Shaping a minibinder against a type III secretion chaperone

The surface this binder covers is a stretch of beta strands and their flanking loops on a type III secretion system chaperone from Enterobacterales. It mixes hydrophobic side chains with serines and other polar residues.

Target sequence: MLYSETVEKLAEFYPLHPIQSDGHSHSTWFIPENHSLPLTLVWGDEKKDGISAILALGRFPEELDGKIPLELLTINLMMAASGGPKFSYSRSSSMLTLISPLSSSLIEDSNIYAIRDAINALIDKSHQARLHMENEGIKLSENQE

The 79-residue starting binder: GIRKRRRIYGLLAEIRRLDALSRASSLPKFNFSDVANTVEKYVDDNPDLTSRELSQIIIPLQIYRDMAEVQYREALAAQ

The two are predicted to dock like this:
């Protein structure tokens, strides 16, 4: 399945932003139900790269305990054992994200329901991530300033 | 709003600069200038976007900037 066909089919499940690229790299996003921040899909050449699904969780306060990034890296190690999504952090925007790569073989198999299930799993995992942050006493900001 | 549009154009410029820098080595996996051009056209073609809609565009642009920076750093390290 071509990536353009994949986006068209995914639009039946999610309110994808109607941005279209005529280059070799593409992106779209949507706001998942009961979320205020976007899930972004990024893909490149149709045959090489798969899709990166990136769900924004919120921004850390500027005065963050230095142990928190190490805790997130430790959780990533545990996620590697289960093949789950992984935390990522932007220093320049203080944005915490969950990232799930969707392999090119998954997309080429034309199984749109498997792709949907992977995106839904990322969304579901974000709930667990927010509970973890809350249990650590971390309140993420959803301010997009 | 005017402030959010200025922030969008600033992010677009950063993305394009980082993408251009990453091309000094082997061809990078993603061409973020293509994505930036598409977002710019959308923003230019839609002058009535609300503050909320502009905020929803800013976050993907921040992600593109971060990915473009990683591609540049990887290109630099490959020398």
């Amino acid at each position: 399945m071509l990536y353009s066909e994949t986006v068209e089919k995914l639009a039946e499940f999610y309110p994808l932003h109607p941005i279209q690229s005529d280059g070799h790299s593409h992106s779209t996003w949507f706001i998942p139900e009961n979320h205020s921040l976007p899930l972004t899909l990024v893909w490149g050449d149709e045959k090489k790269d798969g899709i990166s699904a990136i769900l924004a969780l919120g921004r850390f306060p500027e005065e963050l305990d230095g142990k928190i990034p190490l805790e997130l890296l430790t959780i990533n190690l545990m996620m590697a054992a289960s093949g789950g999504p992984k935390f990522s952090y932007s220093r320049s925007s203080s944005m915490l994200t969950l990232i799930s790569p969707l392999s090119s073989s998954l997309i080429e198999d034309s199984n749109i329901y498997a792709i949907r299930d992977a995106i839904n799993a990322l969304i579901d995992k974000s709930h667990q991530a927010r509970l973890h942050m809350e249990n650590e006493g971390i309140k993420l900001s959803e301010n997009q300033e | 709003g005017i402030r959010k549009r200025r922030r969008i154009y600033g992010l677009l410029a950063e993305i394009r600069r980082l993408d251009a820098l990453s091309r000094a080595s082997s061809l990078p996996k993603f061409n973020f200038s293509d994505v930036a051009n598409t977002v710019e056209k959308y923003v230019d073609d839609n002058p009535d976007l609300t503050s909320r809609e502009l905020s929803q565009i800013i976050i993907p642009l921040q992600i593109y900037r971060d990915m473009a920076e990683v591609q540049y750093r990887e290109a630099l390290a490959a020398q």

The binder meets this surface mainly through helix 2, the loop before it, and helix 3. All structures and binding effects here are computed predictions, not laboratory measurements. Residues belong to the binder unless marked as the target's.

Problem: Is Asp34Tyr + Gln62Tyr predicted to be better than, worse than or tied with the starting design?

Solution: Far worse. Asp34 in helix 2 hydrogen-bonds to the backbone of target His24, and Gln62 in helix 3 to target Arg59. With both replaced, the mutant cannot be placed reliably, perhaps because these polar sites lack room for aromatic rings.

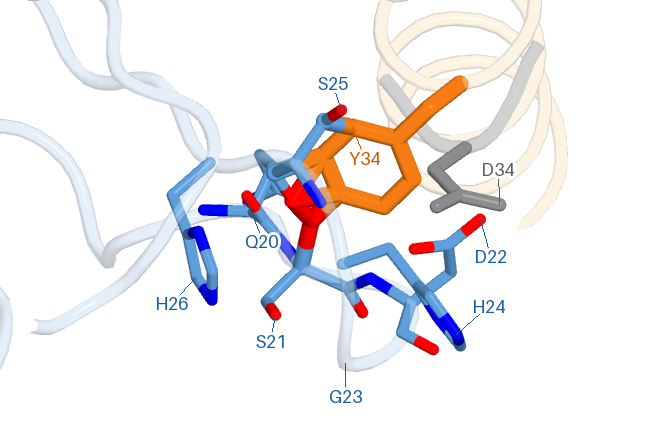
Asp34Tyr near target Gly23, His24 and Ser25, with the old side chain gray, the new one orange and target residues blue. Dashes in these pictures mark polar contacts in a single prediction; only those that persist from model to model count as bonds in the text.

Problem: True or false: Gln62Glu + Arg73Glu is predicted to outperform the starting design.

Solution: True, and both substitutions carry forward. Glu62 turns the hydrogen bond with target Arg59 into a salt bridge and still rests against target Ser93. Position 73 makes no lasting contact either way. The new charge pair is the likely explanation, though neither substitution is tested alone.

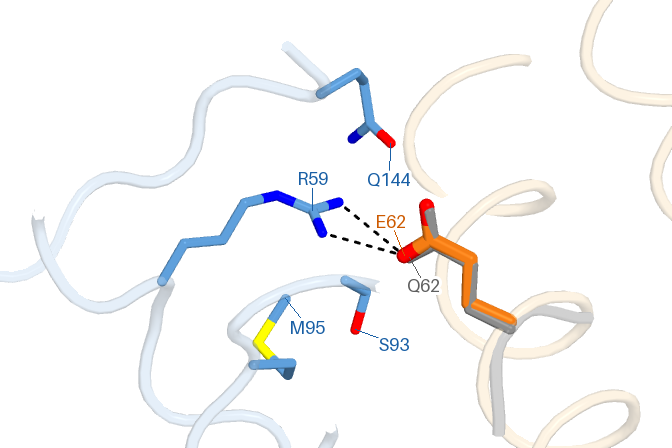
Gln62Glu with target Arg59, Ser93 and Met95.

Problem: Is predicted binding worse or better with Thr38Ser?

Solution: Better, making this the best design so far. In helix 2, Thr38 only grazes target Gln20, Ser21 and Ser25, whereas serine settles against target Ser21. Phe30 and Asn31 gain contacts with target Ser25, and Asp34 with target Gly23. Losing a methyl group may let this region sit closer.

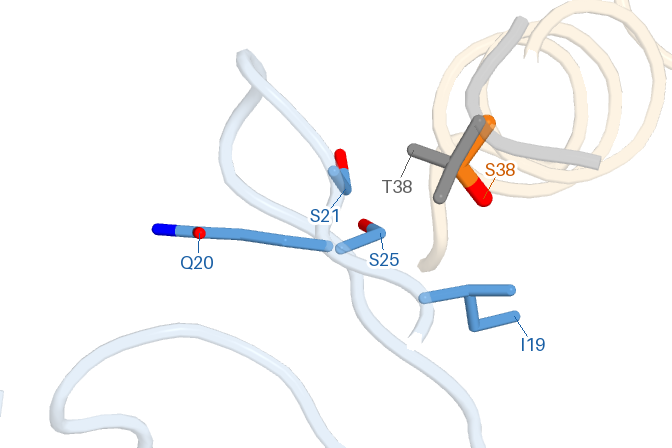
Thr38Ser beside target Gln20, Ser21 and Ser25.

Problem: Would Ile59Phe + Glu62Tyr bind more weakly or more strongly than the best design so far?

Solution: Much more weakly, by prediction. Ile59 in helix 3 lies against target Leu37, Pro38 and Met95; phenylalanine trades the leucine contact for target Gln144. Tyr62 touches target Ser92 and Ser93 but cannot form the salt bridge. These losses may outweigh the hydrogen bonds Asp66 gains nearby.

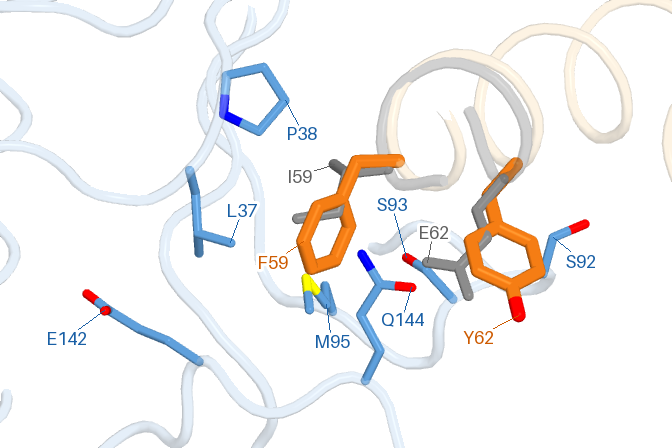
Ile59Phe + Glu62Tyr among target Leu37, Pro38, Ser93 and Met95.

Problem: Tag the prediction for Arg7Ser + Val35Tyr: better, worse or tie.

Solution: Worse, by a wide margin. Arg7 in helix 1 only brushes target Gln144, while Val35 sits against target strand residues His26 and Ser27. The mutant has no dependable binding arrangement. Crowding by tyrosine is plausible, but Arg7Ser could contribute.

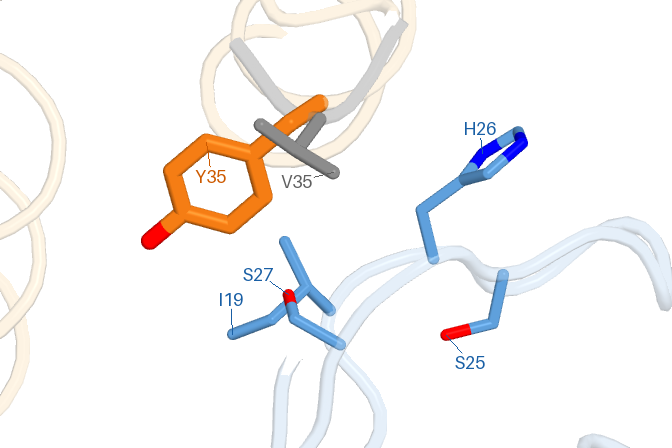
Val35Tyr near target Ser25, His26 and Ser27.

Problem: True or false: Ile63Leu + Met67Tyr is expected to beat the best design so far.

Solution: False; it falls far behind. Leu63 keeps isoleucine's contact with target Ile54. Met67 reaches target Val42 and Ile54, but tyrosine retains only the valine. The binder shifts, and Phe30 loses target Ser25, Val42 and Trp43, suggesting that the new shapes fit this hydrophobic patch poorly.

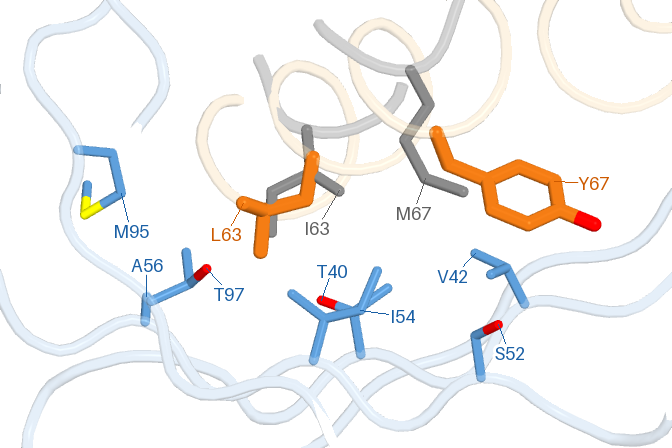
Ile63Leu + Met67Tyr with target Val42 and Ile54.

Problem: Does Asn31Val make modelled binding worse or better?

Solution: Much worse. This loop residue keeps its backbone hydrogen bond to target Ser25 and adds contact with target His24. Despite other gains, Phe30 loses target Ser25 and Ile57 loses target Trp29. The contacts do not readily explain so large a drop; branched valine may strain the loop.

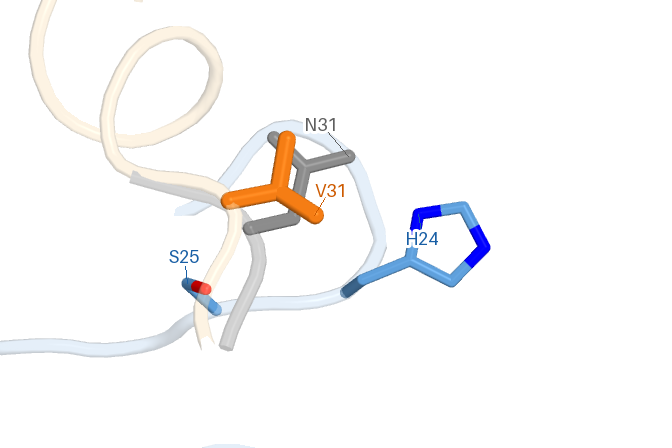
Asn31Val beside target His24 and Ser25.

Problem: Should we expect weaker or stronger binding from Ile59Gly + Arg65Leu?

Solution: Far weaker, the prediction says. Glycine removes the side chain covering target Leu37, Pro38 and Met95, and can destabilize a helix. Leucine replaces an arginine that skims the polar target Ser92 and Ser93. Either could explain why the mutant finds no convincing placement.

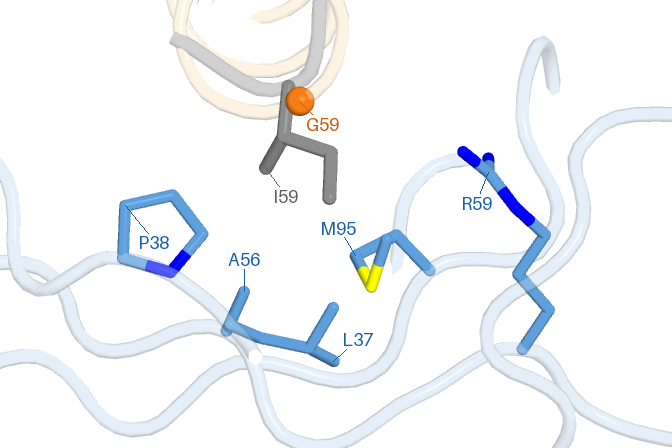
Ile59Gly, overlaid on the earlier design's pose, near target Leu37, Pro38 and Met95.

Problem: Better, worse or tie: what is predicted for Arg3Leu + Glu62Gln?

Solution: Far worse. Arg3 forms a salt bridge with target Glu145, as Glu62 does with target Arg59. Neither neutral replacement holds a steady contact. Lost charge pairing probably matters, though the blame cannot be divided.

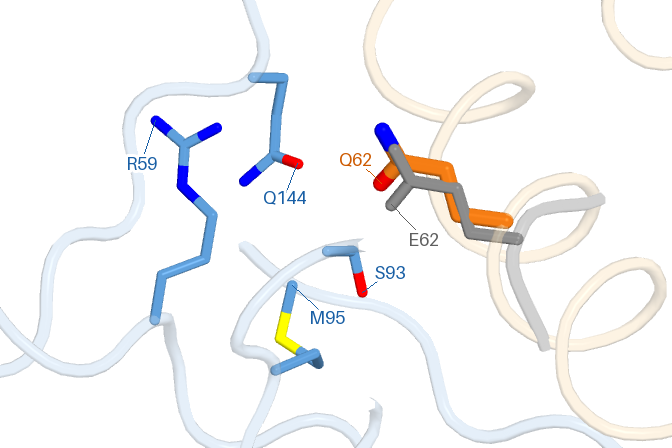
Glu62Gln with target Arg59 and Ser93.

Problem: True or false: Gln56Ile + Ile63Ser improves computed binding.

Solution: False; it is much worse. Gln56 leans on target Ile31 and Ile63 on target Ile54, but the mutant's position is too uncertain to assign contacts. Small, polar serine may cover target Ile54 poorly, and branched isoleucine may fit badly at position 56.

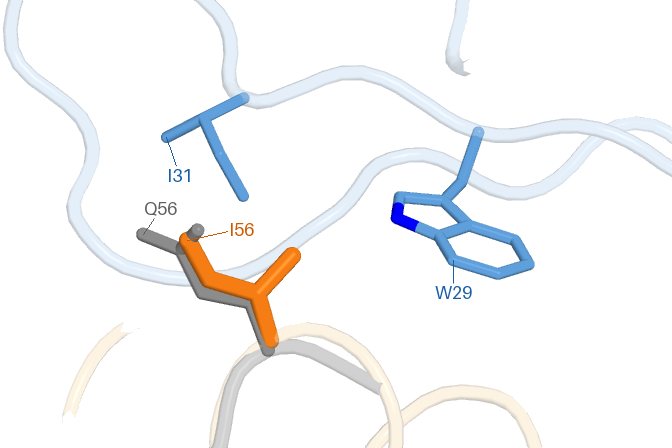
Gln56Ile, overlaid on the earlier design's pose, near target Trp29 and Ile31.

Problem: Is predicted binding worse or better with Asn31Asp + Tyr64Val?

Solution: Much worse. Tyr64 presses against and hydrogen-bonds to target Ser27; valine, shorter and without a hydroxyl, hardly reaches it. Asp31 loses the backbone hydrogen bond to target Ser25 and only grazes target His26. Both substitutions appear to loosen the hold on the same strand.

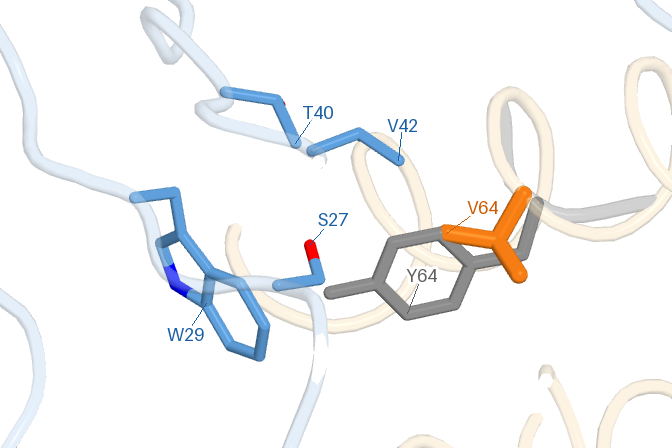
Tyr64Val with target Ser27, Trp29, Thr40 and Val42.

Problem: Would Arg3Phe + Val39Ile be modelled as a weaker or stronger binder?

Solution: Weaker. Phe3 gives up the salt bridge to target Glu145 without finding another partner. Ile39 touches target Trp29 just as valine does, while Ile59 loses target Leu37. The added bulk seems to offer little compensation.

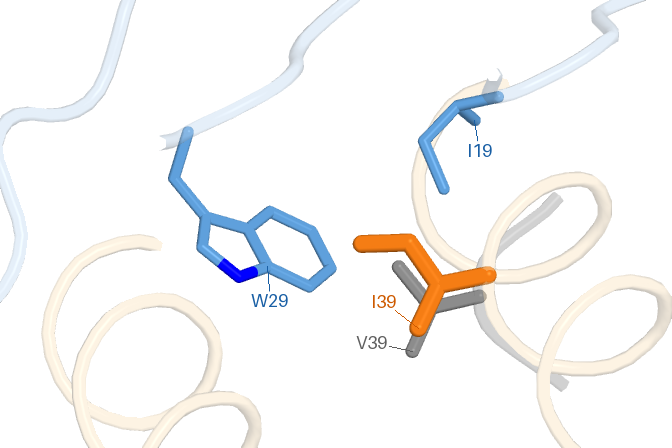
Val39Ile beside target Ile19 and Trp29.

Problem: Tag the prediction for Ile59Val + Pro60Val: better, worse or tie.

Solution: Better, and this becomes the best design so far. Val59 keeps target Pro38 and Met95 but lets go of target Leu37. Val60, like proline, rests on target Trp29 and Pro38. The contacts do not explain the gain. Replacing proline may steady helix 3 by restoring a backbone hydrogen-bond donor, but neither substitution is isolated.

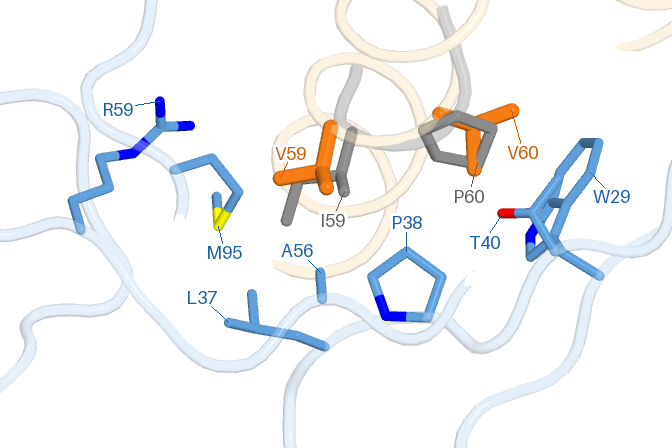
Ile59Val + Pro60Val among target Trp29, Leu37, Pro38 and Met95.

Problem: True or false: Asp66Pro is predicted to outperform the best design so far.

Solution: False; it does far worse. Asp66 hydrogen-bonds to target Ser90 and Ser92, whereas proline scarcely meets the former. Its ring cannot accept bonds from serine hydroxyls and may also distort helix 3.

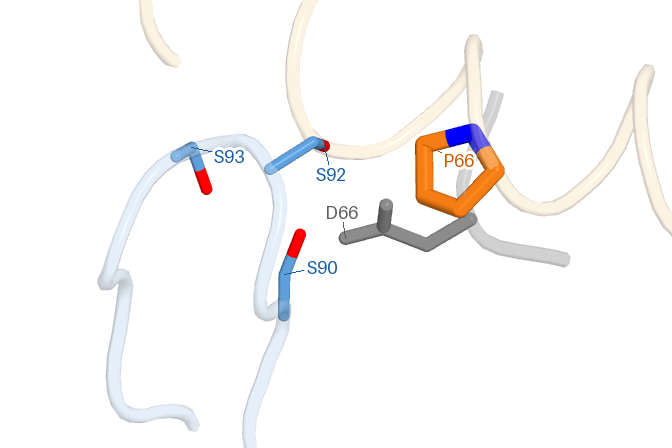
Asp66Pro near target Ser90, Ser92 and Ser93.

Problem: Is computed binding worse or better with Val59Trp + Val60Tyr?

Solution: Far worse. Together the valines cover target Trp29, Pro38 and Met95, while the mutant yields no trustworthy complex. Neighboring aromatic rings are probably too bulky to let the helix lie against this patch.

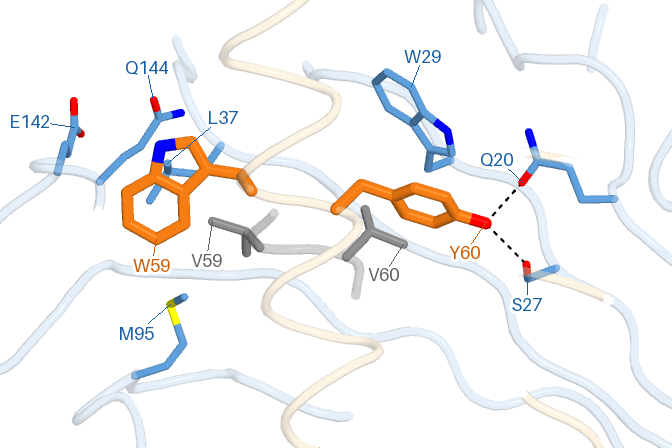
Val59Trp + Val60Tyr with target Trp29, Leu37 and Met95.

Problem: Would Asn31Phe + Val60Gly bind more weakly or more strongly?

Solution: Much more weakly, as modelled. Phe31 loses the backbone hydrogen bond to target Ser25 and makes no stable contact. Gly60 abandons target Trp29 and only brushes target Pro38. A disturbed loop and lost hydrophobic packing may both contribute.

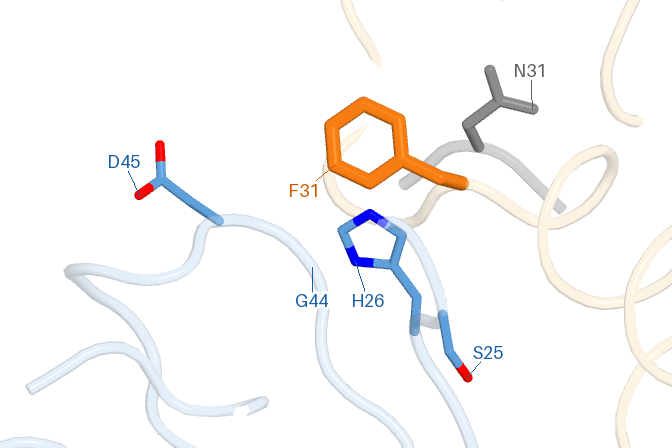
Asn31Phe near target Ser25, His26 and Gly44.

Problem: Better, worse or tie: what is predicted for Arg3Lys + Tyr42Lys?

Solution: Worse. Tyr42 lies against target His17, while lysine only skims target His17 and Trp29. Lys3 loses arginine's faint contact with target Glu145, and Asp34 loses contact with target Gly23 and a hydrogen bond to the backbone of target Ser25. Tyrosine's flat ring may help seat helix 2.

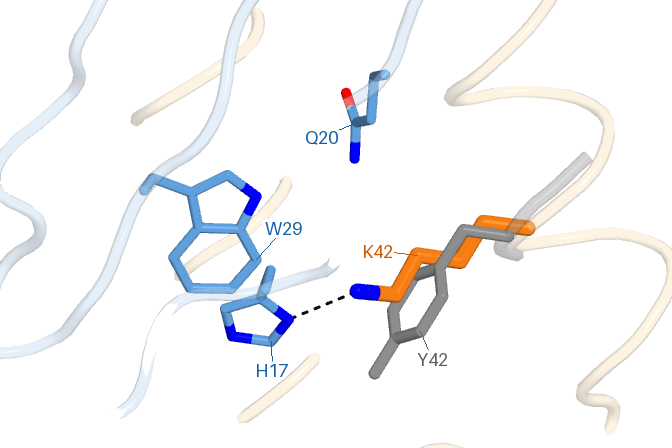
Tyr42Lys with target His17, Gln20 and Trp29.

The best design overall carries Thr38Ser + Ile59Val + Pro60Val + Gln62Glu + Arg73Glu. It is predicted to bind far better than the start, with a confidently modelled interface.

Final sequence: GIRKRRRIYGLLAEIRRLDALSRASSLPKFNFSDVANSVEKYVDDNPDLTSRELSQIIVVLEIYRDMAEVQYEEALAAQ

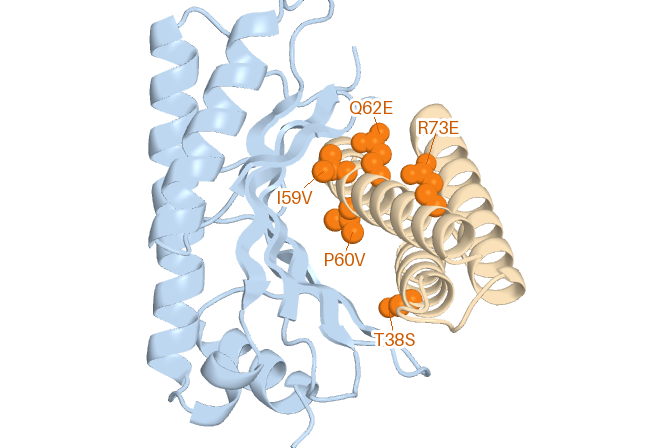
The final complex, with the target pale blue, the binder pale orange and side chains that differ from the start as orange spheres.

Along helix 3, the predictions favor modestly sized hydrophobic side chains: valines at 59 and 60 over target Trp29, Pro38 and Met95, and Ile63 and Met67 over target Ile54. Around them, they favor matched polar partners: Glu62 for target Arg59, Tyr64 for target Ser27, and Asp66 for target Ser90 and Ser92.

In the loop and helix 2, they favor keeping Phe30, Asn31, Asp34 and Val35 along target Gly23 to Ser27, with a small serine at 38 and Tyr42 against target His17. Many of these preferences rest on paired substitutions, so they remain tentative. The predictions argue against new aromatic bulk at 34, 35, 59, 60, 62 or 67, glycine at 59 or 60, proline at 66, replacing Asn31, and leaving target Arg59 without an acidic partner.